Designing a minibinder against TonB

A binder at this site must fit against strands carrying small and hydrophobic side chains, while accommodating the polar and charged groups around them. The target is the energy transducer TonB from Granulicella arctica, and the binder has 72 residues and three helices. Every structure and binding effect described here is a computational prediction, not a measurement.

Target sequence: MRSLQNVTLIALVLIAVRAEAQQPACGLTSMRESVAPFLPSIAKAAHVQGTVVLLVNFTRSGEANSVTVVAGPEMLLESALEFVRGWRANSFSGVRTCPIAIDYRLQQEGDKQVPRFQRQDLHHGTVNSGVPIVIP

Starting binder: NSEAIMAALRSLLYSLLSQPSLSDEEIKLFKERIEELKKKESEIPESERERYRSMVKAAEGMAKYLEKEKKQ

Here is the predicted structure of the unmutated complex.
Amino acid sequence: MRSLQNVTLIALVLIAVRAEAQQPACGLTSMRESVAPFLPSIAKAAHVQGTVVLLVNFTRSGEANSVTVVAGPEMLLESALEFVRGWRANSFSGVRTCPIAIDYRLQQEGDKQVPRFQRQDLHHGTVNSGVPIVIP
Amino acid sequence: NSEAIMAALRSLLYSLLSQPSLSDEEIKLFKERIEELKKKESEIPESERERYRSMVKAAEGMAKYLEKEKKQ
Repeated sequence: MRSLQNVTLIALVLIAVRAEAQQPACGLTSMRESVAPFLPSIAKAAHVQGTVVLLVNFTRSGEANSVTVVAGPEMLLESALEFVRGWRANSFSGVRTCPIAIDYRLQQEGDKQVPRFQRQDLHHGTVNSGVPIVIP
Repeated sequence: NSEAIMAALRSLLYSLLSQPSLSDEEIKLFKERIEELKKKESEIPESERERYRSMVKAAEGMAKYLEKEKKQ
């Protein structure tokens, strides 16, 4: 019978438990994103990819009233801002300021085909440079 | 492996995005973990390093934002 006792395992469990006890950063409970953006062609040409983090303020009617940039590659900011400005919050239960991360990924030759946009949850989504860029 | 390192960084950023209030000690622990992950950049394939650096900067930016919010 092998039993593994490890202090590092306890530290990892504490992090996971804390996540379970937390409230969302904002009161957003559901939303509808606008039409997903393409990874900008100038960013693709310069081989720029990365993560944009925004603070989106939703109005009572669910519109993105203002958007503040927290971080992100400069060539991707306009794309991310235009995208989230089209988002509509369907319902709220409290705070209307929502941190949003949009990860921009360049696809490489041979990679699996993925959707242009994949939303992991209310706070996180990924824009992929997909197959349609090869078809003009 | 590099997939595990990238996933750890993504999970850390995701945790920062979803936590509306953190203690000073909790923010310090997140910042220390970010620094540990920064040191692992050489384990990331060259083709992924720009994306990795950007995500590190995103996590740093979010941690810095959360510190500012605690000041009022």

All substitutions are in the binder. Each variant is made from, and compared with, the working design, meaning the best so far.

1. Problem: How do arginine 10 to methionine and glutamate 48 to aspartate alter the interaction with the target? Solution: The predicted interaction is diminished. Neither position 10, in helix 1, nor position 48, in helix 3, holds a steady target contact before or after. The binder shifts its pose, but the contacts do not explain the loss.

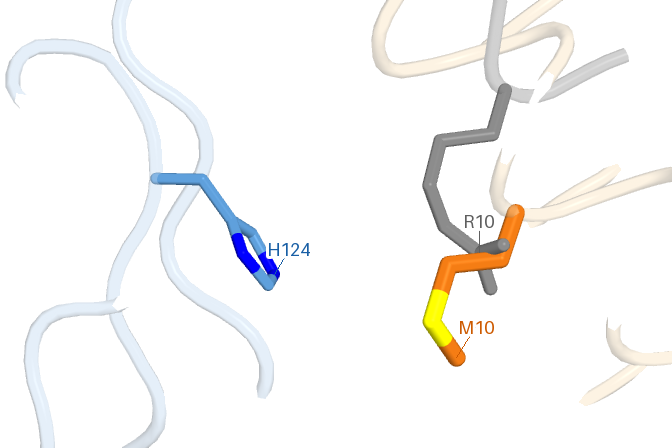
Arginine 10 to methionine with target His124, showing the old side chain in gray, the new in orange and the target in blue. Each close-up shows one of several predicted models, with close polar atoms joined by dashes; only those that persist from model to model count as bonds in the text.

2. Problem: Are arginine 10 to aspartate and tyrosine 65 to phenylalanine favourable for binding? Solution: No, they are predicted to be strongly unfavourable. Asp10 only grazes target His124, while Phe65, in helix 3, rests on target Leu55 as the tyrosine does. The pose moves, and either the reversed charge or the missing hydroxyl could be responsible.

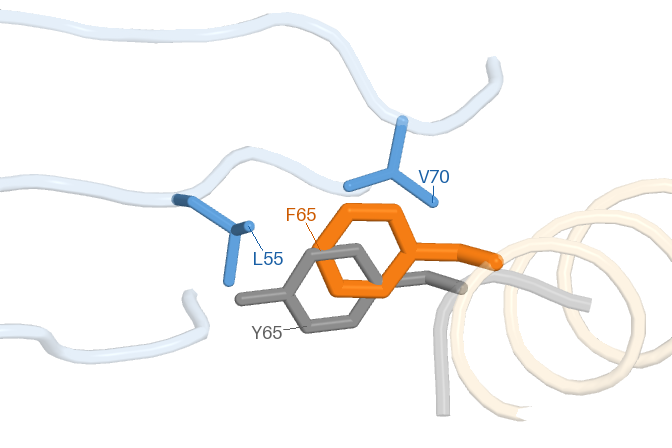
Tyrosine 65 to phenylalanine, with target Leu55 and Val70.

3. Problem: Might the variant with serine 18 to methionine and alanine 58 to glutamine bind more poorly? Solution: Yes, much poorer binding is expected, and no reliable pose emerges. In the working design, Ser18 of helix 1 brushes the target's Gln23 to Ala25 loop, and Ala58 of helix 3 sits against target Thr51. Both replacements are longer, so crowding is plausible at either place.

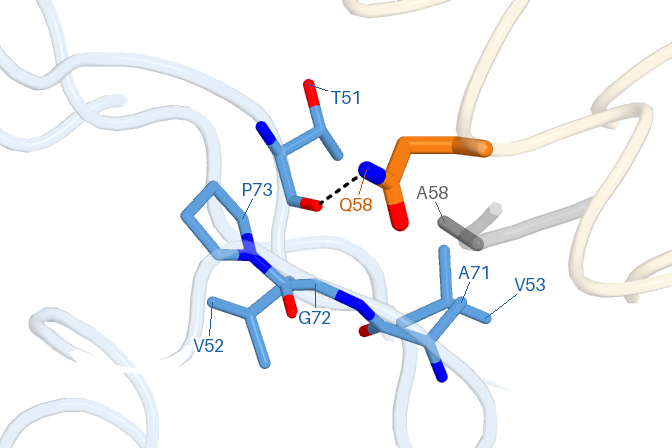
Alanine 58 to glutamine, with target Thr51, Val53 and Ala71.

4. Problem: Do serine 47 to aspartate and tyrosine 65 to asparagine tend to improve or spoil binding? Solution: They spoil predicted binding badly, leaving the binder's placement uncertain. Ser47, in helix 3, has only a glancing contact with target Gln49. Small, polar asparagine seems a poor substitute for a ring against target Leu55, although the added charge at 47 may also matter.

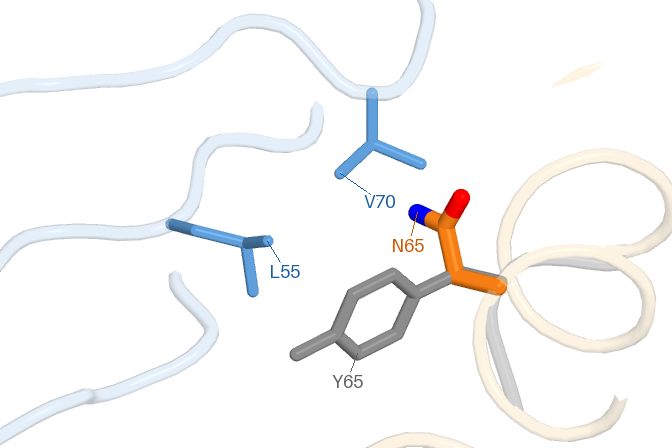
Tyrosine 65 to asparagine, overlaid on the working design's pose, with target Leu55 and Val70.

5. Problem: What do arginine 51 to valine and alanine 58 to isoleucine do to the interaction? Solution: The modelled interaction is greatly diminished, with no dependable pose. Arg51, in helix 3, lies along target Gln49 and Arg105, despite sharing the latter's charge. Valine removes that repulsion but has far less reach, and isoleucine may be too bulky beside target Thr51.

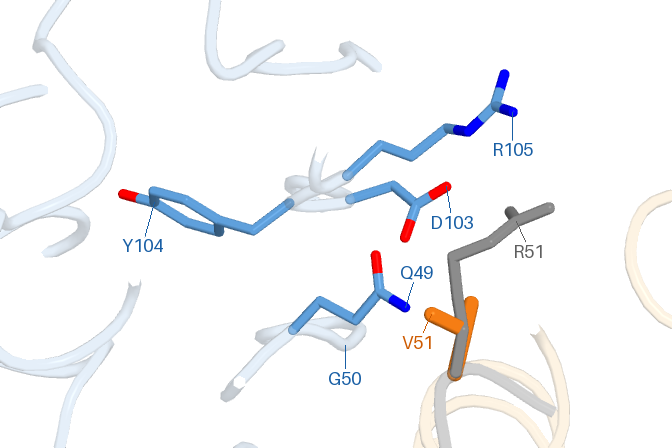
Arginine 51 to valine, overlaid on the working design's pose, with target Gln49, Asp103 and Arg105.

6. Problem: Would serine 54 to lysine and methionine 55 to asparagine be a favourable change? Solution: No, the prediction is very unfavourable, and the binder finds no clear position. Both sit in helix 3, where Ser54 nestles against target Gly50 and hydrogen-bonds to the backbone of target Thr51. Met55 just skims target Thr51 and Asp103. Lysine probably cannot reproduce the serine's close fit, though its effect is not isolated.

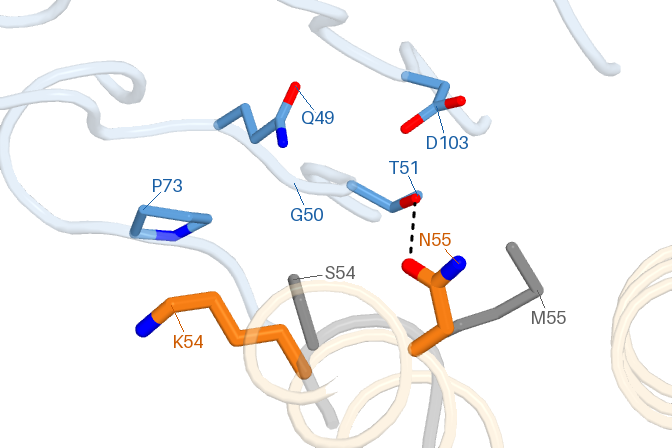
Serine 54 to lysine and methionine 55 to asparagine, with target Gly50, Thr51 and Asp103.

7. Problem: Should weaker binding be expected from arginine 10 to tyrosine and serine 54 to asparagine? Solution: Yes, predicted binding is far weaker, without a trustworthy pose. Arg10 has no stable target contact to lose, which directs suspicion toward position 54. Asparagine can form hydrogen bonds, but may be too large for the serine's place against the target backbone.

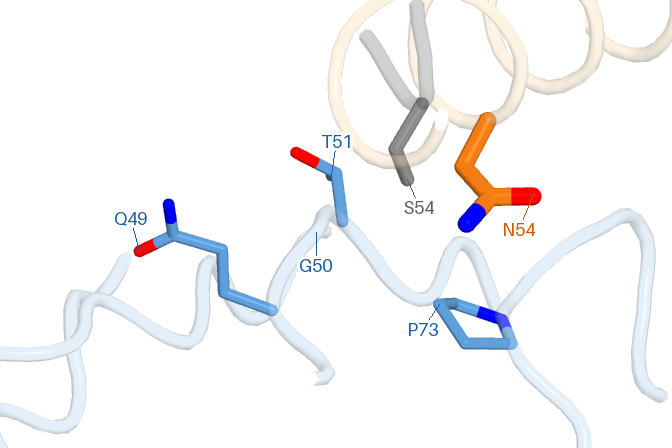
Serine 54 to asparagine, with target Gly50 and Thr51.

8. Problem: Is binding improved or spoiled by proline 20 to phenylalanine and alanine 58 to valine? Solution: It is severely spoiled in the model, and the pose is unresolved. Pro20, in the loop after helix 1, lightly meets target Gln23, Pro24 and Ala25, and replacing it may loosen that loop. Glutamine, isoleucine and valine at 58 all accompany large losses, suggesting little room beside target Thr51, though none is tested alone.

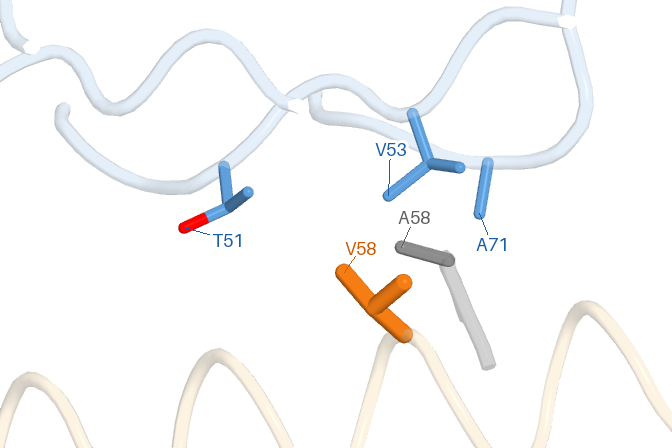
Alanine 58 to valine, with target Thr51, Val53 and Ala71.

9. Problem: How is the interaction altered by leucine 17 to phenylalanine and serine 18 to threonine? Solution: It is predicted to be diminished. Leu17, in helix 1, rests on target Pro99, and the ring extends that contact to target Val53, Ile100 and Ala101. Thr18, however, loses the serine's faint contact with the target loop. The ring may hold the helix less suitably; touching more residues does not guarantee a better fit.

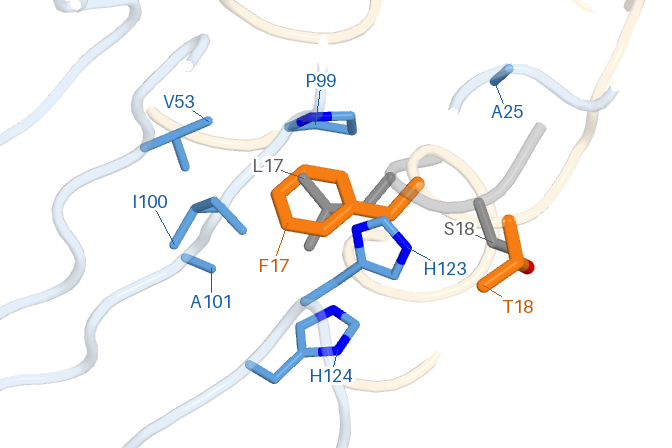
Leucine 17 to phenylalanine and serine 18 to threonine, with target Ala25, Val53, Pro99 and Ala101.

10. Problem: Do leucine 13 to tyrosine and glutamate 26 to isoleucine favour binding? Solution: No, they are computed to be highly unfavourable, with no credible pose. Leu13, in helix 1, grazes target Thr51 and Val53, where tyrosine may not fit. Glu26, in helix 2, is just within reach of target Arg18, and isoleucine removes the complementary charge.

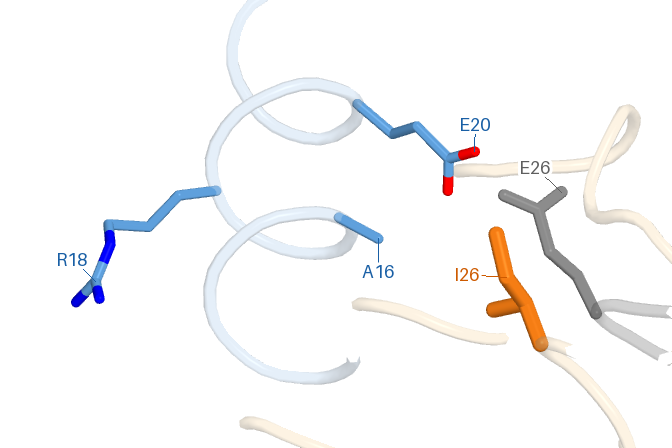
Glutamate 26 to isoleucine, with target Ala16, Arg18 and Glu20.

11. Problem: Might serine 18 to threonine and glutamine 19 to methionine give poorer binding? Solution: No; this variant is predicted to bind better, and it becomes the working design. The pose shifts, with Thr18 lying against target His123 and forming a hydrogen bond, backbone to backbone, with target Ala25. Loop residue 19 trades a faint contact with target Ala25 for packing on target Ile15 and Arg18, which suits methionine's flexible, nonpolar chain. Thr18 also appears in variant 9, so its value seems to depend on its neighbours.

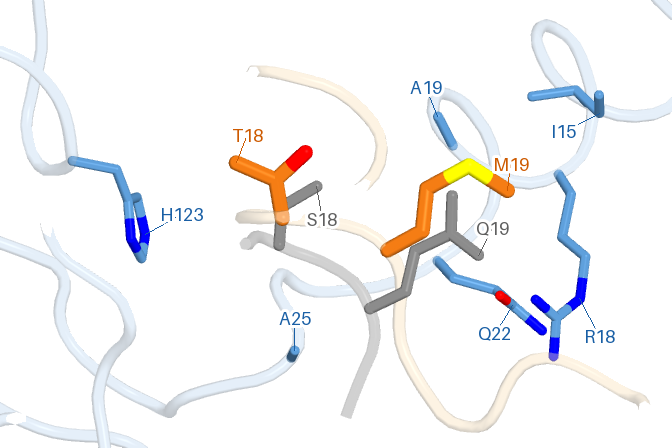
Serine 18 to threonine and glutamine 19 to methionine, with target Ile15, Arg18, Ala25 and His123.

12. Problem: Do tyrosine 14 to glutamate and tyrosine 65 to aspartate improve binding or spoil it? Solution: They are expected to spoil it greatly, and no firm pose remains. In the working design, Tyr14 of helix 1 lies on target Asp121, and Tyr65 on target Leu55. The substitutions would put one carboxylate near another and a second against a hydrophobic side chain, either of which could be costly.

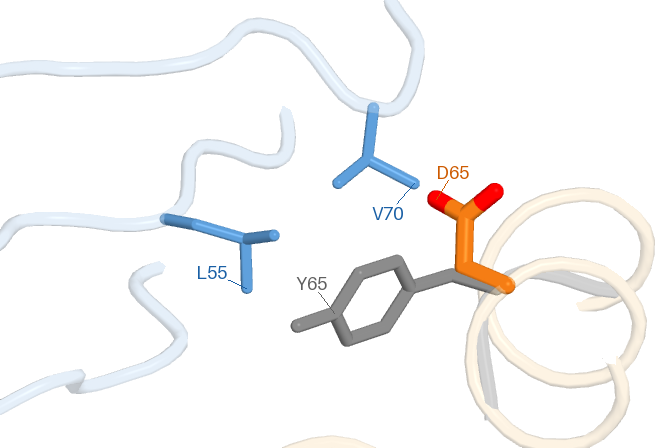
Tyrosine 65 to aspartate, overlaid on the working design's pose, with target Leu55 and Val70.

13. Problem: What effect do proline 20 to aspartate and glycine 61 to alanine have on the interaction? Solution: The predicted interaction is essentially unaltered, and the working design stays. Asp20 keeps a backbone hydrogen bond with target Arg18 but loses the proline's packing on target Gln22 and Ala25. In helix 3, the added methyl of Ala61 firms up a marginal contact with target Val70. Loss and gain may cancel.

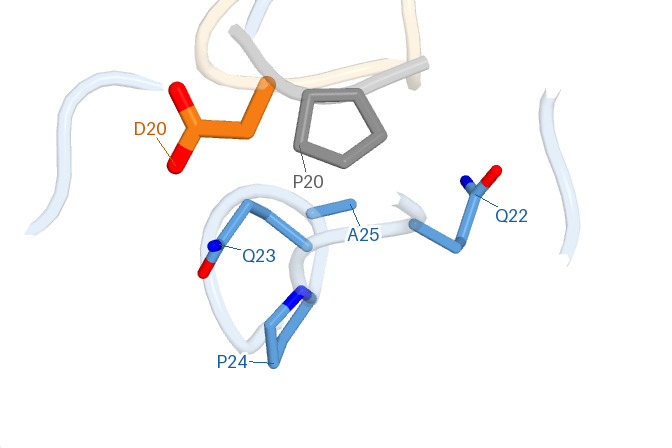
Proline 20 to aspartate, with target Gln22, Gln23, Pro24 and Ala25.

14. Problem: Are glutamate 26 to leucine and glutamate 50 to leucine favourable substitutions? Solution: No, they are predicted to be unfavourable. Leu26 exchanges a salt bridge with target Arg18 for packing on target Ile15. In helix 3, Leu50 gives up a hydrogen bond to the backbone of target Gln49 and merely brushes target His47. The lost polar links apparently outweigh the new packing, which includes binder Met62 on target Val53.

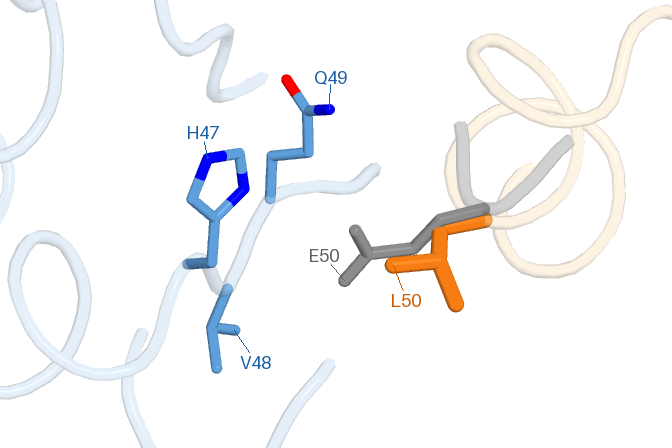
Glutamate 50 to leucine, with target His47, Val48 and Gln49.

15. Problem: Might binding suffer with leucine 22 to histidine and tyrosine 65 to valine? Solution: No; predicted binding is similar, and the working design is kept. Loop residue 22 loses only a slight contact with target Arg18. Val65 meets both Leu55 and Val70 of the target, and binder Met62 gains target Val53. An aromatic ring therefore seems dispensable at 65, although variant 2 shows that hydrophobicity there is no guarantee.

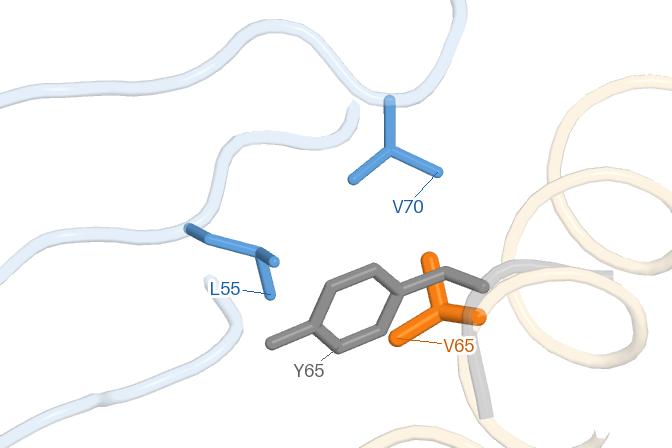
Tyrosine 65 to valine, with target Leu55 and Val70.

16. Problem: Will leucine 17 to histidine and leucine 22 to phenylalanine tend to improve or spoil binding? Solution: They spoil computed binding heavily, and the binder cannot be placed with confidence. Leu22 hardly reaches target Arg18 and is replaced in variant 15 without overall loss, so position 17 is the likelier cause. As in variant 9, a flat ring may suit the site on target Pro99 less well than leucine, and this ring is also polar.

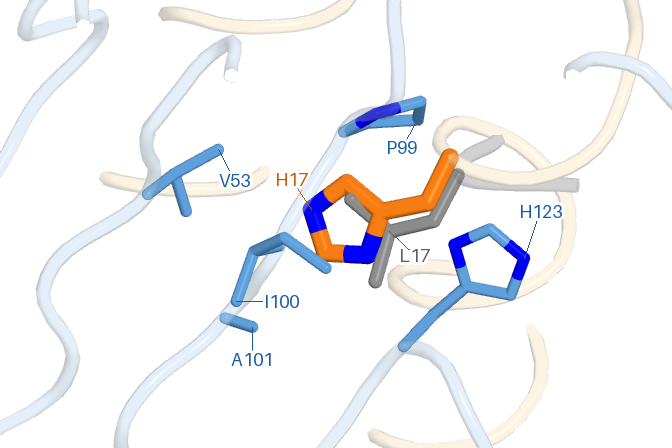
Leucine 17 to histidine, with target Val53, Pro99 and Ala101.

17. Problem: How do phenylalanine 30 to tyrosine and glutamate 50 to glutamine alter the interaction? Solution: The predicted interaction is enhanced, and this becomes the working design. Gln50 hydrogen-bonds to the backbone of target His47 as well as Gln49, and packs on target Val48. Its amide can donate hydrogen bonds, unlike a carboxylate, which may explain the gain, though it is not tested alone. Position 30, in helix 2, loses its contact with target Ile15. Elsewhere, binder Tyr14 gains target His124 and binder Pro20 gains target Pro24, while binder Thr18 loses its backbone bond to target Ala25.

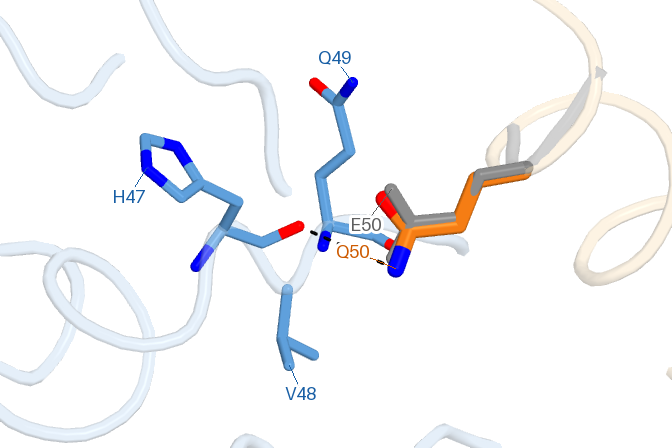
Glutamate 50 to glutamine, with target His47, Val48 and Gln49.

Variant 17 is the best overall, with a confidently modelled interface and far better predicted binding than the start. It carries serine 18 to threonine, glutamine 19 to methionine, phenylalanine 30 to tyrosine and glutamate 50 to glutamine.

Final binder: NSEAIMAALRSLLYSLLTMPSLSDEEIKLYKERIEELKKKESEIPESERQRYRSMVKAAEGMAKYLEKEKKQ

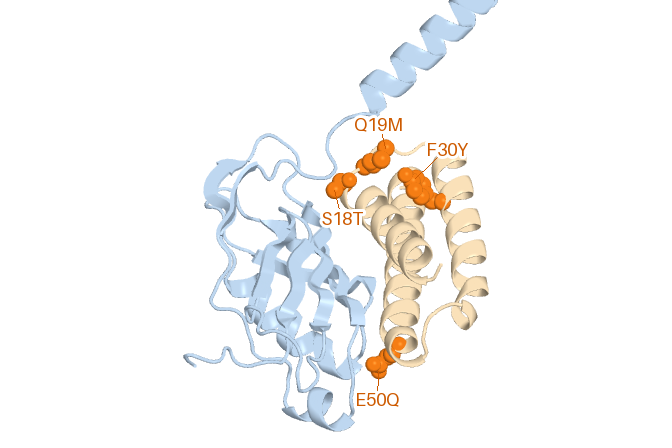
The final complex, with the target pale blue, the binder pale orange and side chains that differ from the start as orange spheres.

Since every variant pairs two substitutions, preferences at single positions are inferences. In binder helix 3, the predictions favour small residues against the target strand: Ser54 bonded to the backbone of Thr51, and Ala58 beside it. They favour an amide at 50 for the target's His47 to Gln49 backbone, and retain Arg51, which in the final model forms a salt bridge with target Asp103. Met62 covers target Val53 and Pro99, while tyrosine or valine at 65 covers target Leu55.

Elsewhere in the binder, the predictions favour Tyr14 packed against and hydrogen-bonded to target His124, Leu17 on target Pro99 and Ala101, and Thr18, introduced together with Met19, on target His123. Pro20 meets the target's Gln23 to Ala25 loop, and acidic Glu26 pairs with target Arg18. The predictions discourage bulk at 54 or 58, rings at 17, small polar or acidic residues at 65, and hydrophobic replacements at 26 or 50. Replacing Arg10 also calls for caution, although the contacts do not reveal why.